Target, a putative acetyltransferase from Methanolobus: MIIRKASLSDESQITNLIKGIPGVWQELWRDNVVEIVLCSNEGNVLVAEENDTIIGFASFHDCGFRAYLSELVVAESEQNKGIGRELLKEGERLLSSQGCHLVIGDIFPPAIGFYEKNGWKCPLSALRSKLLNNID

Starting minibinder: MSLRELLRELRRRIESGDDDAERAAYLLYDAYQELKAARRAGDPAYAAFAEEVSELANQLRRQHNGLFSPGVYV

The two are predicted to dock like this:
């Protein structure tokens, strides 16, 4: 297994990876969301690859003030093998090497333990969100 | 709880407007773990369960203002 930077040619495999995990693909996402992520975050999107197959994906967004981890997914058959941790570590290393020293994410409660074991902490700041698809 | 029981309880909480988001998140997570087991077992109902998990995940997102990241699939 190798971890490498994604390119636009990886779009269809990444899309299929995400769609292959029930409950992950969100209805708010545009159909071309993976293409958007790859085009706007060149160099900060990672894939785990084994035998020319993408089995894991992590998207980091370095917006200057801090980075945001938007998605971290591993193929169902490959879960619980440390692949998610390896993707997370490589993304953190990459962001740090670029001079970005803070990464945040909105963590699904059952996943909090995974991130805490990897050094993520609960910040003072609270999350607030606003749906934009129902503004009239 | 069985997959069917987990999905029924999650649906019940969502439809009643229950605001315990953390409990709903754990029910969804447990349902996903049981869904993986059903897939490995070749359960002929897998596709219907997978669709229901996806539906309920999106209903839960709508109830909680559009956002949670399901980064548990690692």
């Amino acid at each position: 297994m190798i971890i490498r930077k994604a390119s636009l040619s990886d779009e269809s495999q990444i899309t299929n990876l995400i769609k292959g995990i029930p409950g992950v693909w969100q209805e708010l996402w545009r159909d071309n969301v993976v293409e958007i992520v790859l085009c706007s975050n060149e160099g900060n999107v990672l894939v785990a690859e084994e035998n020319d197959t993408i089995i894991g994906f992590a998207s980091f967004h370095d917006c200057g003030f801090r980075a945001y981890l938007s998605e971290l997914v591993v193929a169902e058959s490959e879960q619980n093998k440390g692949i998610g941790r390896e993707l997370l570590k490589e993304g953190e290393r990459l962001l740090s090497s670029q001079g970005c020293h803070l990464v945040i994410g909105d963590i699904f409660p059952p996943a909090i333990g995974f991130y805490e074991k990897n050094g993520w902490k609960c910040p003072l700041s609270a999350l607030r969100s606003k749906l934009l698809n129902n503004i009239d | 709880m069985s997959l069917r029981e987990l999905l029924r309880e999650l649906r019940r909480r969502i439809e009643s407007g229950d605001d315990d988001a953390e409990r709903a998140a754990y029910l969804l997570y447990d349902a996903y773990q049981e869904l993986k087991a059903a897939r490995r077992a070749g359960d002929p109902a897998y596709a219907a369960f997978a669709e229901e998990v996806s539906e309920l995940a999106n209903q839960l997102r709508r109830q909680h203002n559009g956002l949670f990241s399901p980064g548990v699939y690692v």

Every structure and binding effect described here is computed, not measured.

## Design 1

What happens when the binder's C-terminal loop takes the mutations V72→I and Y73→F?

Prediction: The pair scores level with the starting design, which remains the incumbent. I72 rests on target F108 as valine did. F73 loses the tyrosine's contacts with target I21 and V24 and its backbone hydrogen bond to target V74. A new bond from binder Y46 to target E76 may compensate.

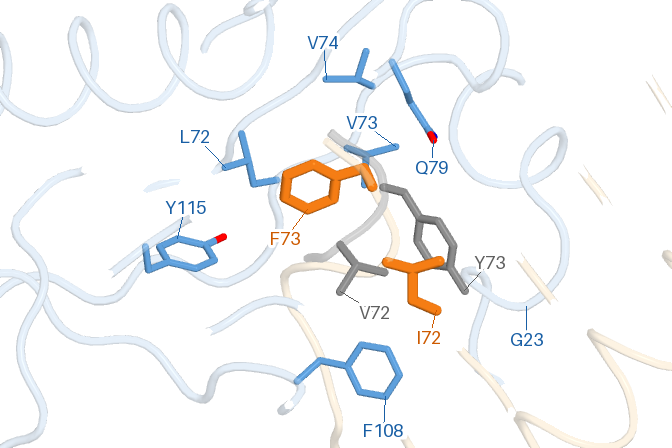
Y73→F and V72→I near target V74 and F108, with old side chains gray, new ones orange and target residues blue. The close-ups each come from a single predicted structure, whose polar contacts are dashed; the text goes by what most predictions agree on, which may be fewer bonds.

## Design 2

How does the binder fare with R39→Y in helix 2 and R61→Q in helix 3?

Prediction: It underperforms the incumbent in silico. Uncharged Y39 cannot keep the salt bridge to target E76. Q61 hydrogen-bonds to target Q26 but releases the backbone of target G23. Either arginine could account for the decline.

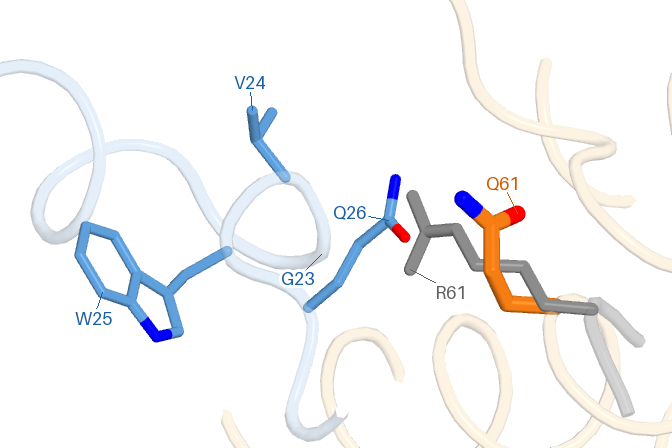
R61→Q beside target G23 and Q26.

## Design 3

What do Y32→T in helix 2 and Y73→L in the loop do?

Prediction: Binding is expected to stay much the same. The short T32 reaches neither target I21 nor Q79, while L73 preserves the tyrosine's hydrophobic contacts and backbone bond. Binder Y46 again bonds to target E76, perhaps offsetting the loss.

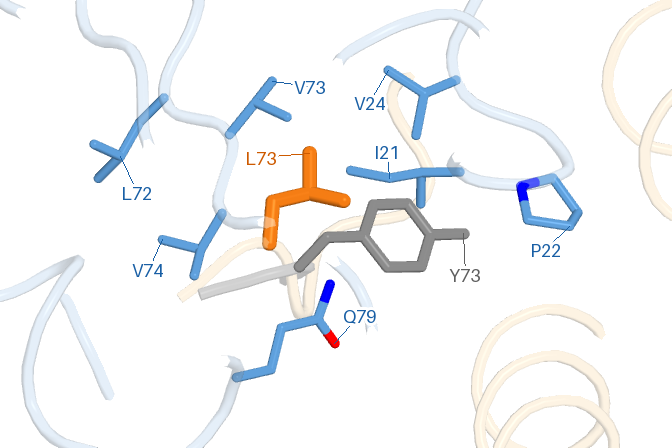
Y73→L among target I21, V24 and V74.

## Design 4

What follows from the loop mutations V72→I and V74→A?

Prediction: The design ties with the incumbent in silico. I72 leaves target F108. A74 keeps target F114 but gives up target L72, V74 and G84 and a backbone bond to N80. These contacts at the binder's tip seem to contribute little.

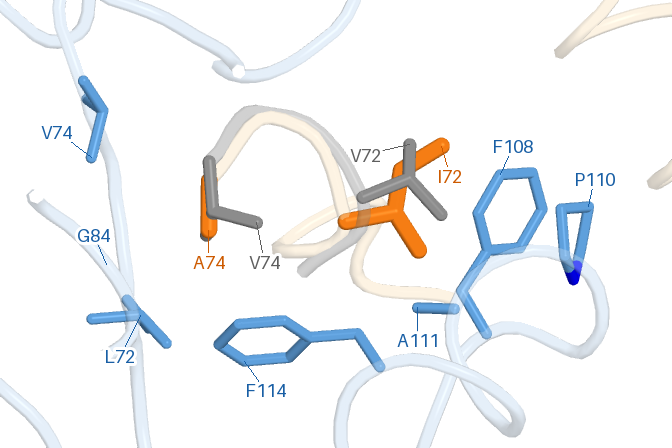
V74→A and V72→I near target F108 and F114.

## Design 5

What is the effect of S54→D in helix 3 with S69→A in the loop?

Prediction: No real change in binding is predicted. D54 keeps the hydrogen bond to the backbone of target G23 and also touches P22. A69 loses contact with target D106. Neither serine appears essential in this setting.

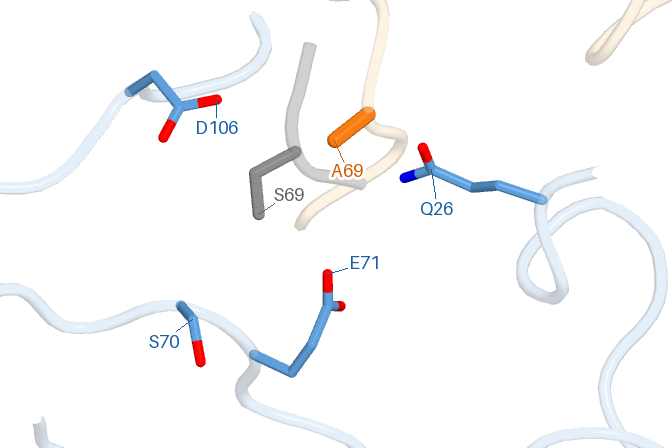
S69→A near target E71 and D106.

## Design 6

How do V53→W in helix 3 and P70→V in the loop compare with the incumbent?

Prediction: They score below it. W53 extends from target P22 to G23, and V70 settles against target F108. However, binder A57 loses target G23, and binder N58 and R62 each lose some hold on target E27. The bulky indole may be prying helix 3 away.

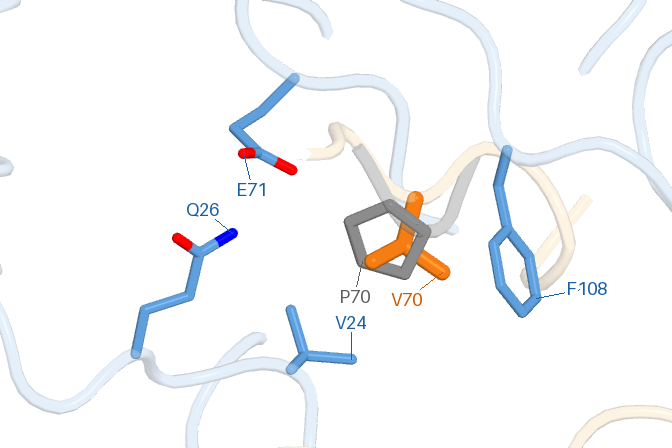
P70→V near target V24 and F108.

## Design 7

What comes of L28→G and L35→W, both in helix 2?

Prediction: The pair is predicted to weaken binding sharply. W35 touches target P22 and E76, but binder A50 and V53 lose P22, and binder K36 loses its bond to target Q79. Tryptophan may crowd the site around P22. Glycine removes only a glancing contact with target F108, but could destabilize the helix.

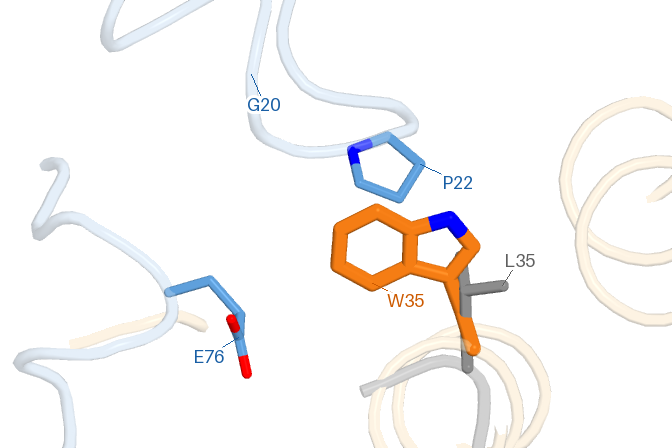
L35→W beside target P22 and E76.

## Design 8

What happens with E51→A in helix 3 and L67→H in the loop?

Prediction: This design outperforms the incumbent in silico and replaces it. H67 trades leucine's packing against target D106 and L127 for hydrogen bonds to Q26 and D106. The backbone of binder F68 also bonds to Q26, and binder P70 meets target F108. Histidine plausibly suits this polar patch better. Position 51 makes no lasting target contact either way, though an indirect effect is possible.

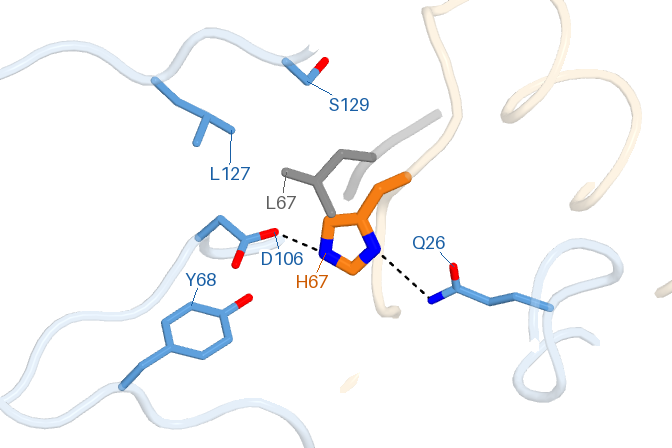
L67→H among target Q26, D106 and L127.

## Design 9

With A51 and H67 in place, what do R39→I in helix 2 and F68→A in the loop do?

Prediction: They are expected to weaken binding. I39 forfeits the salt bridge to target E76, although binder R40 takes it over. A68 loses target F108 and the backbone bond to Q26. Since the salt bridge is replaced, the missing aromatic ring is the likelier cause.

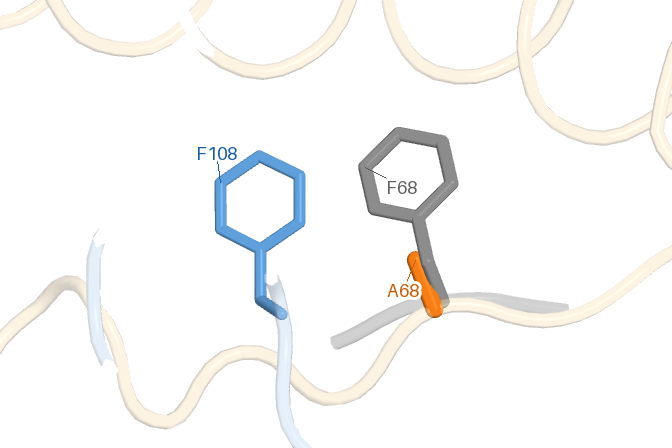
F68→A next to target F108.

## Design 10

How does R62→W in helix 3 fare alongside F68→L in the loop?

Prediction: The combination scores below the incumbent. W62 reaches target L28 and L131, but has only a hydrogen bond and packing at E27, where arginine made a salt bridge. L68 retains target F108 without the backbone bond to Q26. Added hydrophobic contact apparently fails to repay the polar losses.

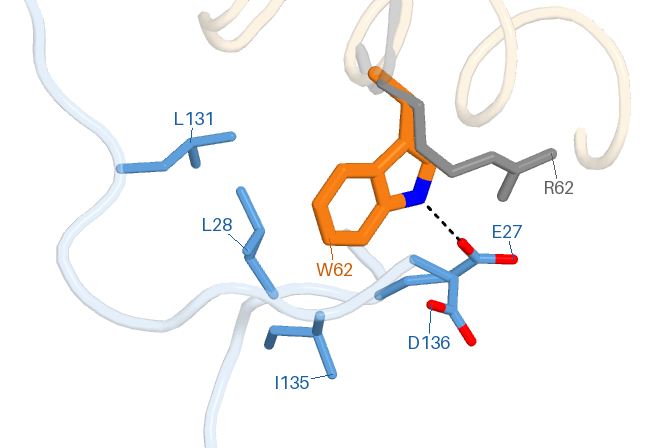
R62→W near target E27, L28 and L131.

## Design 11

What results from N65→G and P70→F, both in the loop?

Prediction: Binding is predicted to strengthen, and this design becomes the incumbent. F70 adds target P22 and G23 to proline's contacts with V24 and F108, so its ring plausibly bridges these nonpolar surfaces. G65 sheds asparagine's side-chain contacts but keeps a backbone bond to target S129. In helix 2, binder Y29 gains target F108 and binder Y32 gains target E76. The two mutations' shares are not separated here.

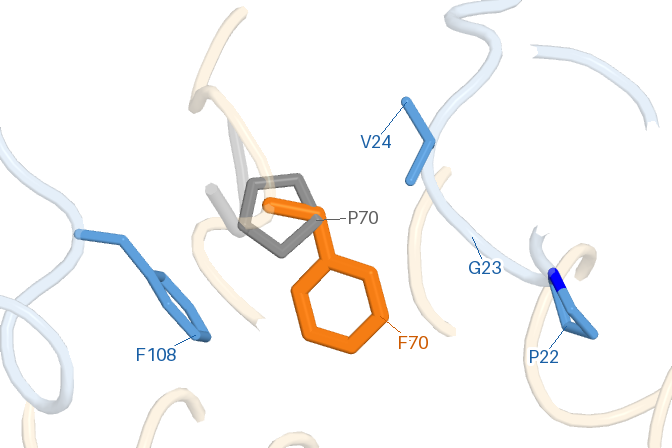
P70→F against target P22, G23, V24 and F108.

## Design 12

With G65 and F70 carried forward too, what do Y46→L and S54→D in helix 3 do?

Prediction: They underperform by a wide margin in silico. L46 loses the tyrosine's slight contact with target P22 and E76, and D54 fails to bond to target G23. Aspartate kept that bond and was tolerated in design 5, so the cause may be L46 or the changed surroundings.

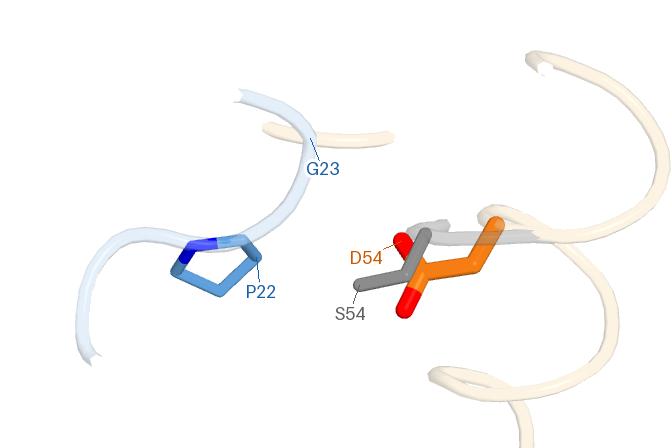
S54→D near target P22 and G23.

## Design 13

What is the effect of A57→V in helix 3 and G65→A in the loop?

Prediction: The design scores far below the incumbent. V57 still meets target G23 and A65 still bonds to target S129, so their own contacts do not explain the drop. Binder Y32 loses its contacts with target E76 and its packing against Q79, hinting that added bulk shifts the binder.

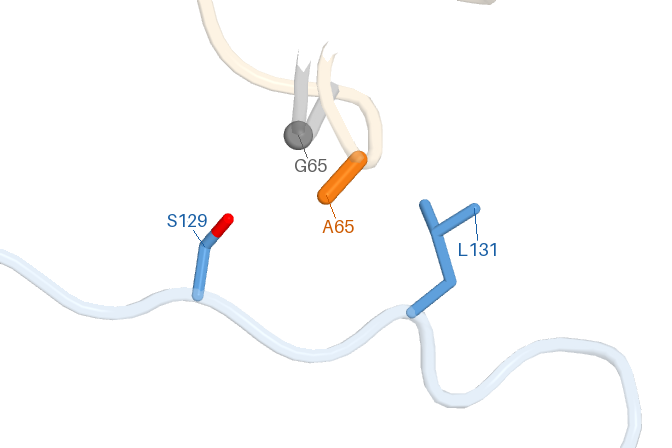
G65→A near target S129 and L131.

## Design 14

What follows from A25→E in helix 2 and Y73→I in the loop?

Prediction: Much weaker binding is predicted. E25 keeps target F108 and P109, but puts a charge against nonpolar rings. In the incumbent, binder Y73 lies among target L72, V74, F114 and Y115, hydrogen-bonding to Y115; I73 retains only L72 and F114. Earlier substitutions at 73 were tolerated, but tyrosine then occupied a different site. Either mutation could be responsible.

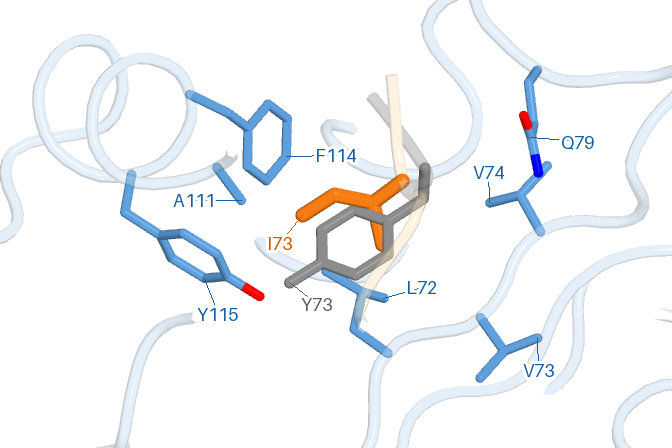
Y73→I among target L72, V74, F114 and Y115.

## Design 15

How does the binder respond to A25→Y in helix 2 and S69→M in the loop?

Prediction: It falls far below the incumbent in silico. Y25 adds contact with target P110, yet binder Y32 loses target E76, suggesting that the larger residue displaces helix 2. M69 touches target E71 but lacks the hydrogen bonds that serine now makes to E71 and the backbone of target S70.

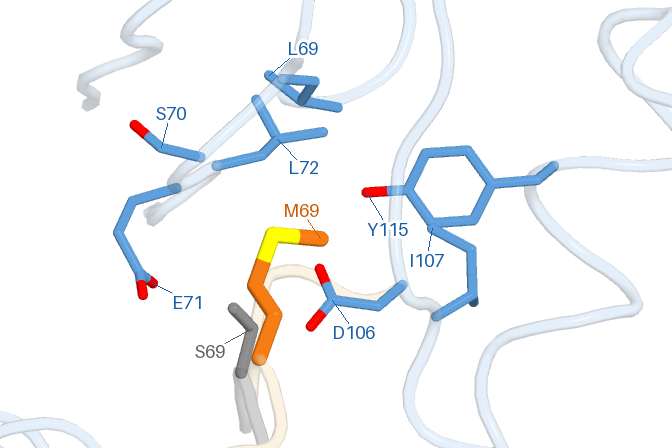
S69→M near target S70 and E71.

## Design 16

What do A21→P in helix 2 and F70→A in the loop do?

Prediction: The pair is expected to weaken binding. A70 keeps only target V24, and binder Y29 and Y32 lose the contacts they gained in design 11. This supports a role for the phenyl ring, although P21, which has no lasting target contact, could also disturb its helix.

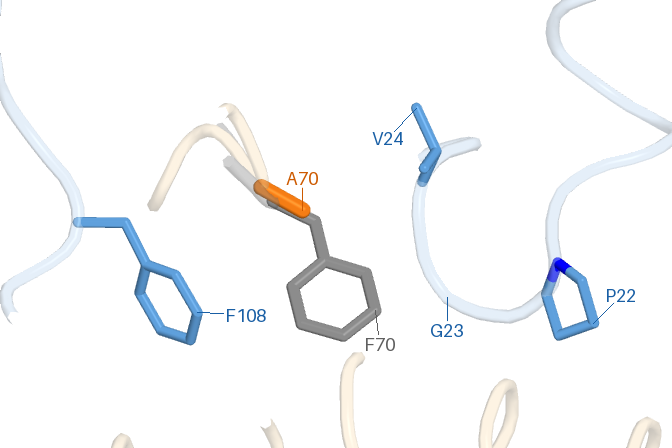
F70→A near target P22, G23, V24 and F108.

## What the target wants

Design 11 is the best overall. With E51→A, N65→G, L67→H and P70→F, it scores far above the start and has a confidently predicted interface.

Final sequence: MSLRELLRELRRRIESGDDDAERAAYLLYDAYQELKAARRAGDPAYAAFAAEVSELANQLRRQHGGHFSFGVYV

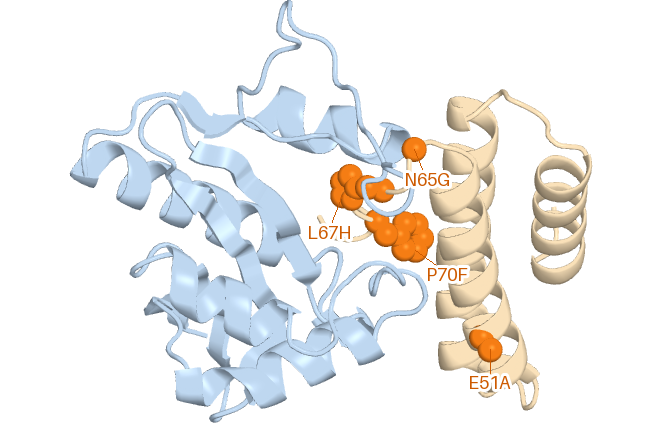
The final complex, with the target pale blue, the binder pale orange and the mutated side chains as orange spheres.

The predictions favor aromatic binder residues around target P22–V24 and F108–P110: F68 and F70 in the loop, with Y26 and Y29 in helix 2. Binder Y73 adds a ring and a hydrogen bond at target Y115. Polar patches appear to want matching partners: binder H67 for target Q26 and D106, S69 for target S70 and E71, Y32 and R39 for target E76, R61 for the target G23 backbone, and R62 for target E27.

Where the helices lie close against the target, the predictions favor keeping binder A25, L35, V53 and A57 nonpolar and no larger. They disfavor designs that add bulk there, remove the interface arginines or shrink the loop's phenylalanines, even when new contacts appear. Because the mutations came in pairs, each single-position preference remains an inference.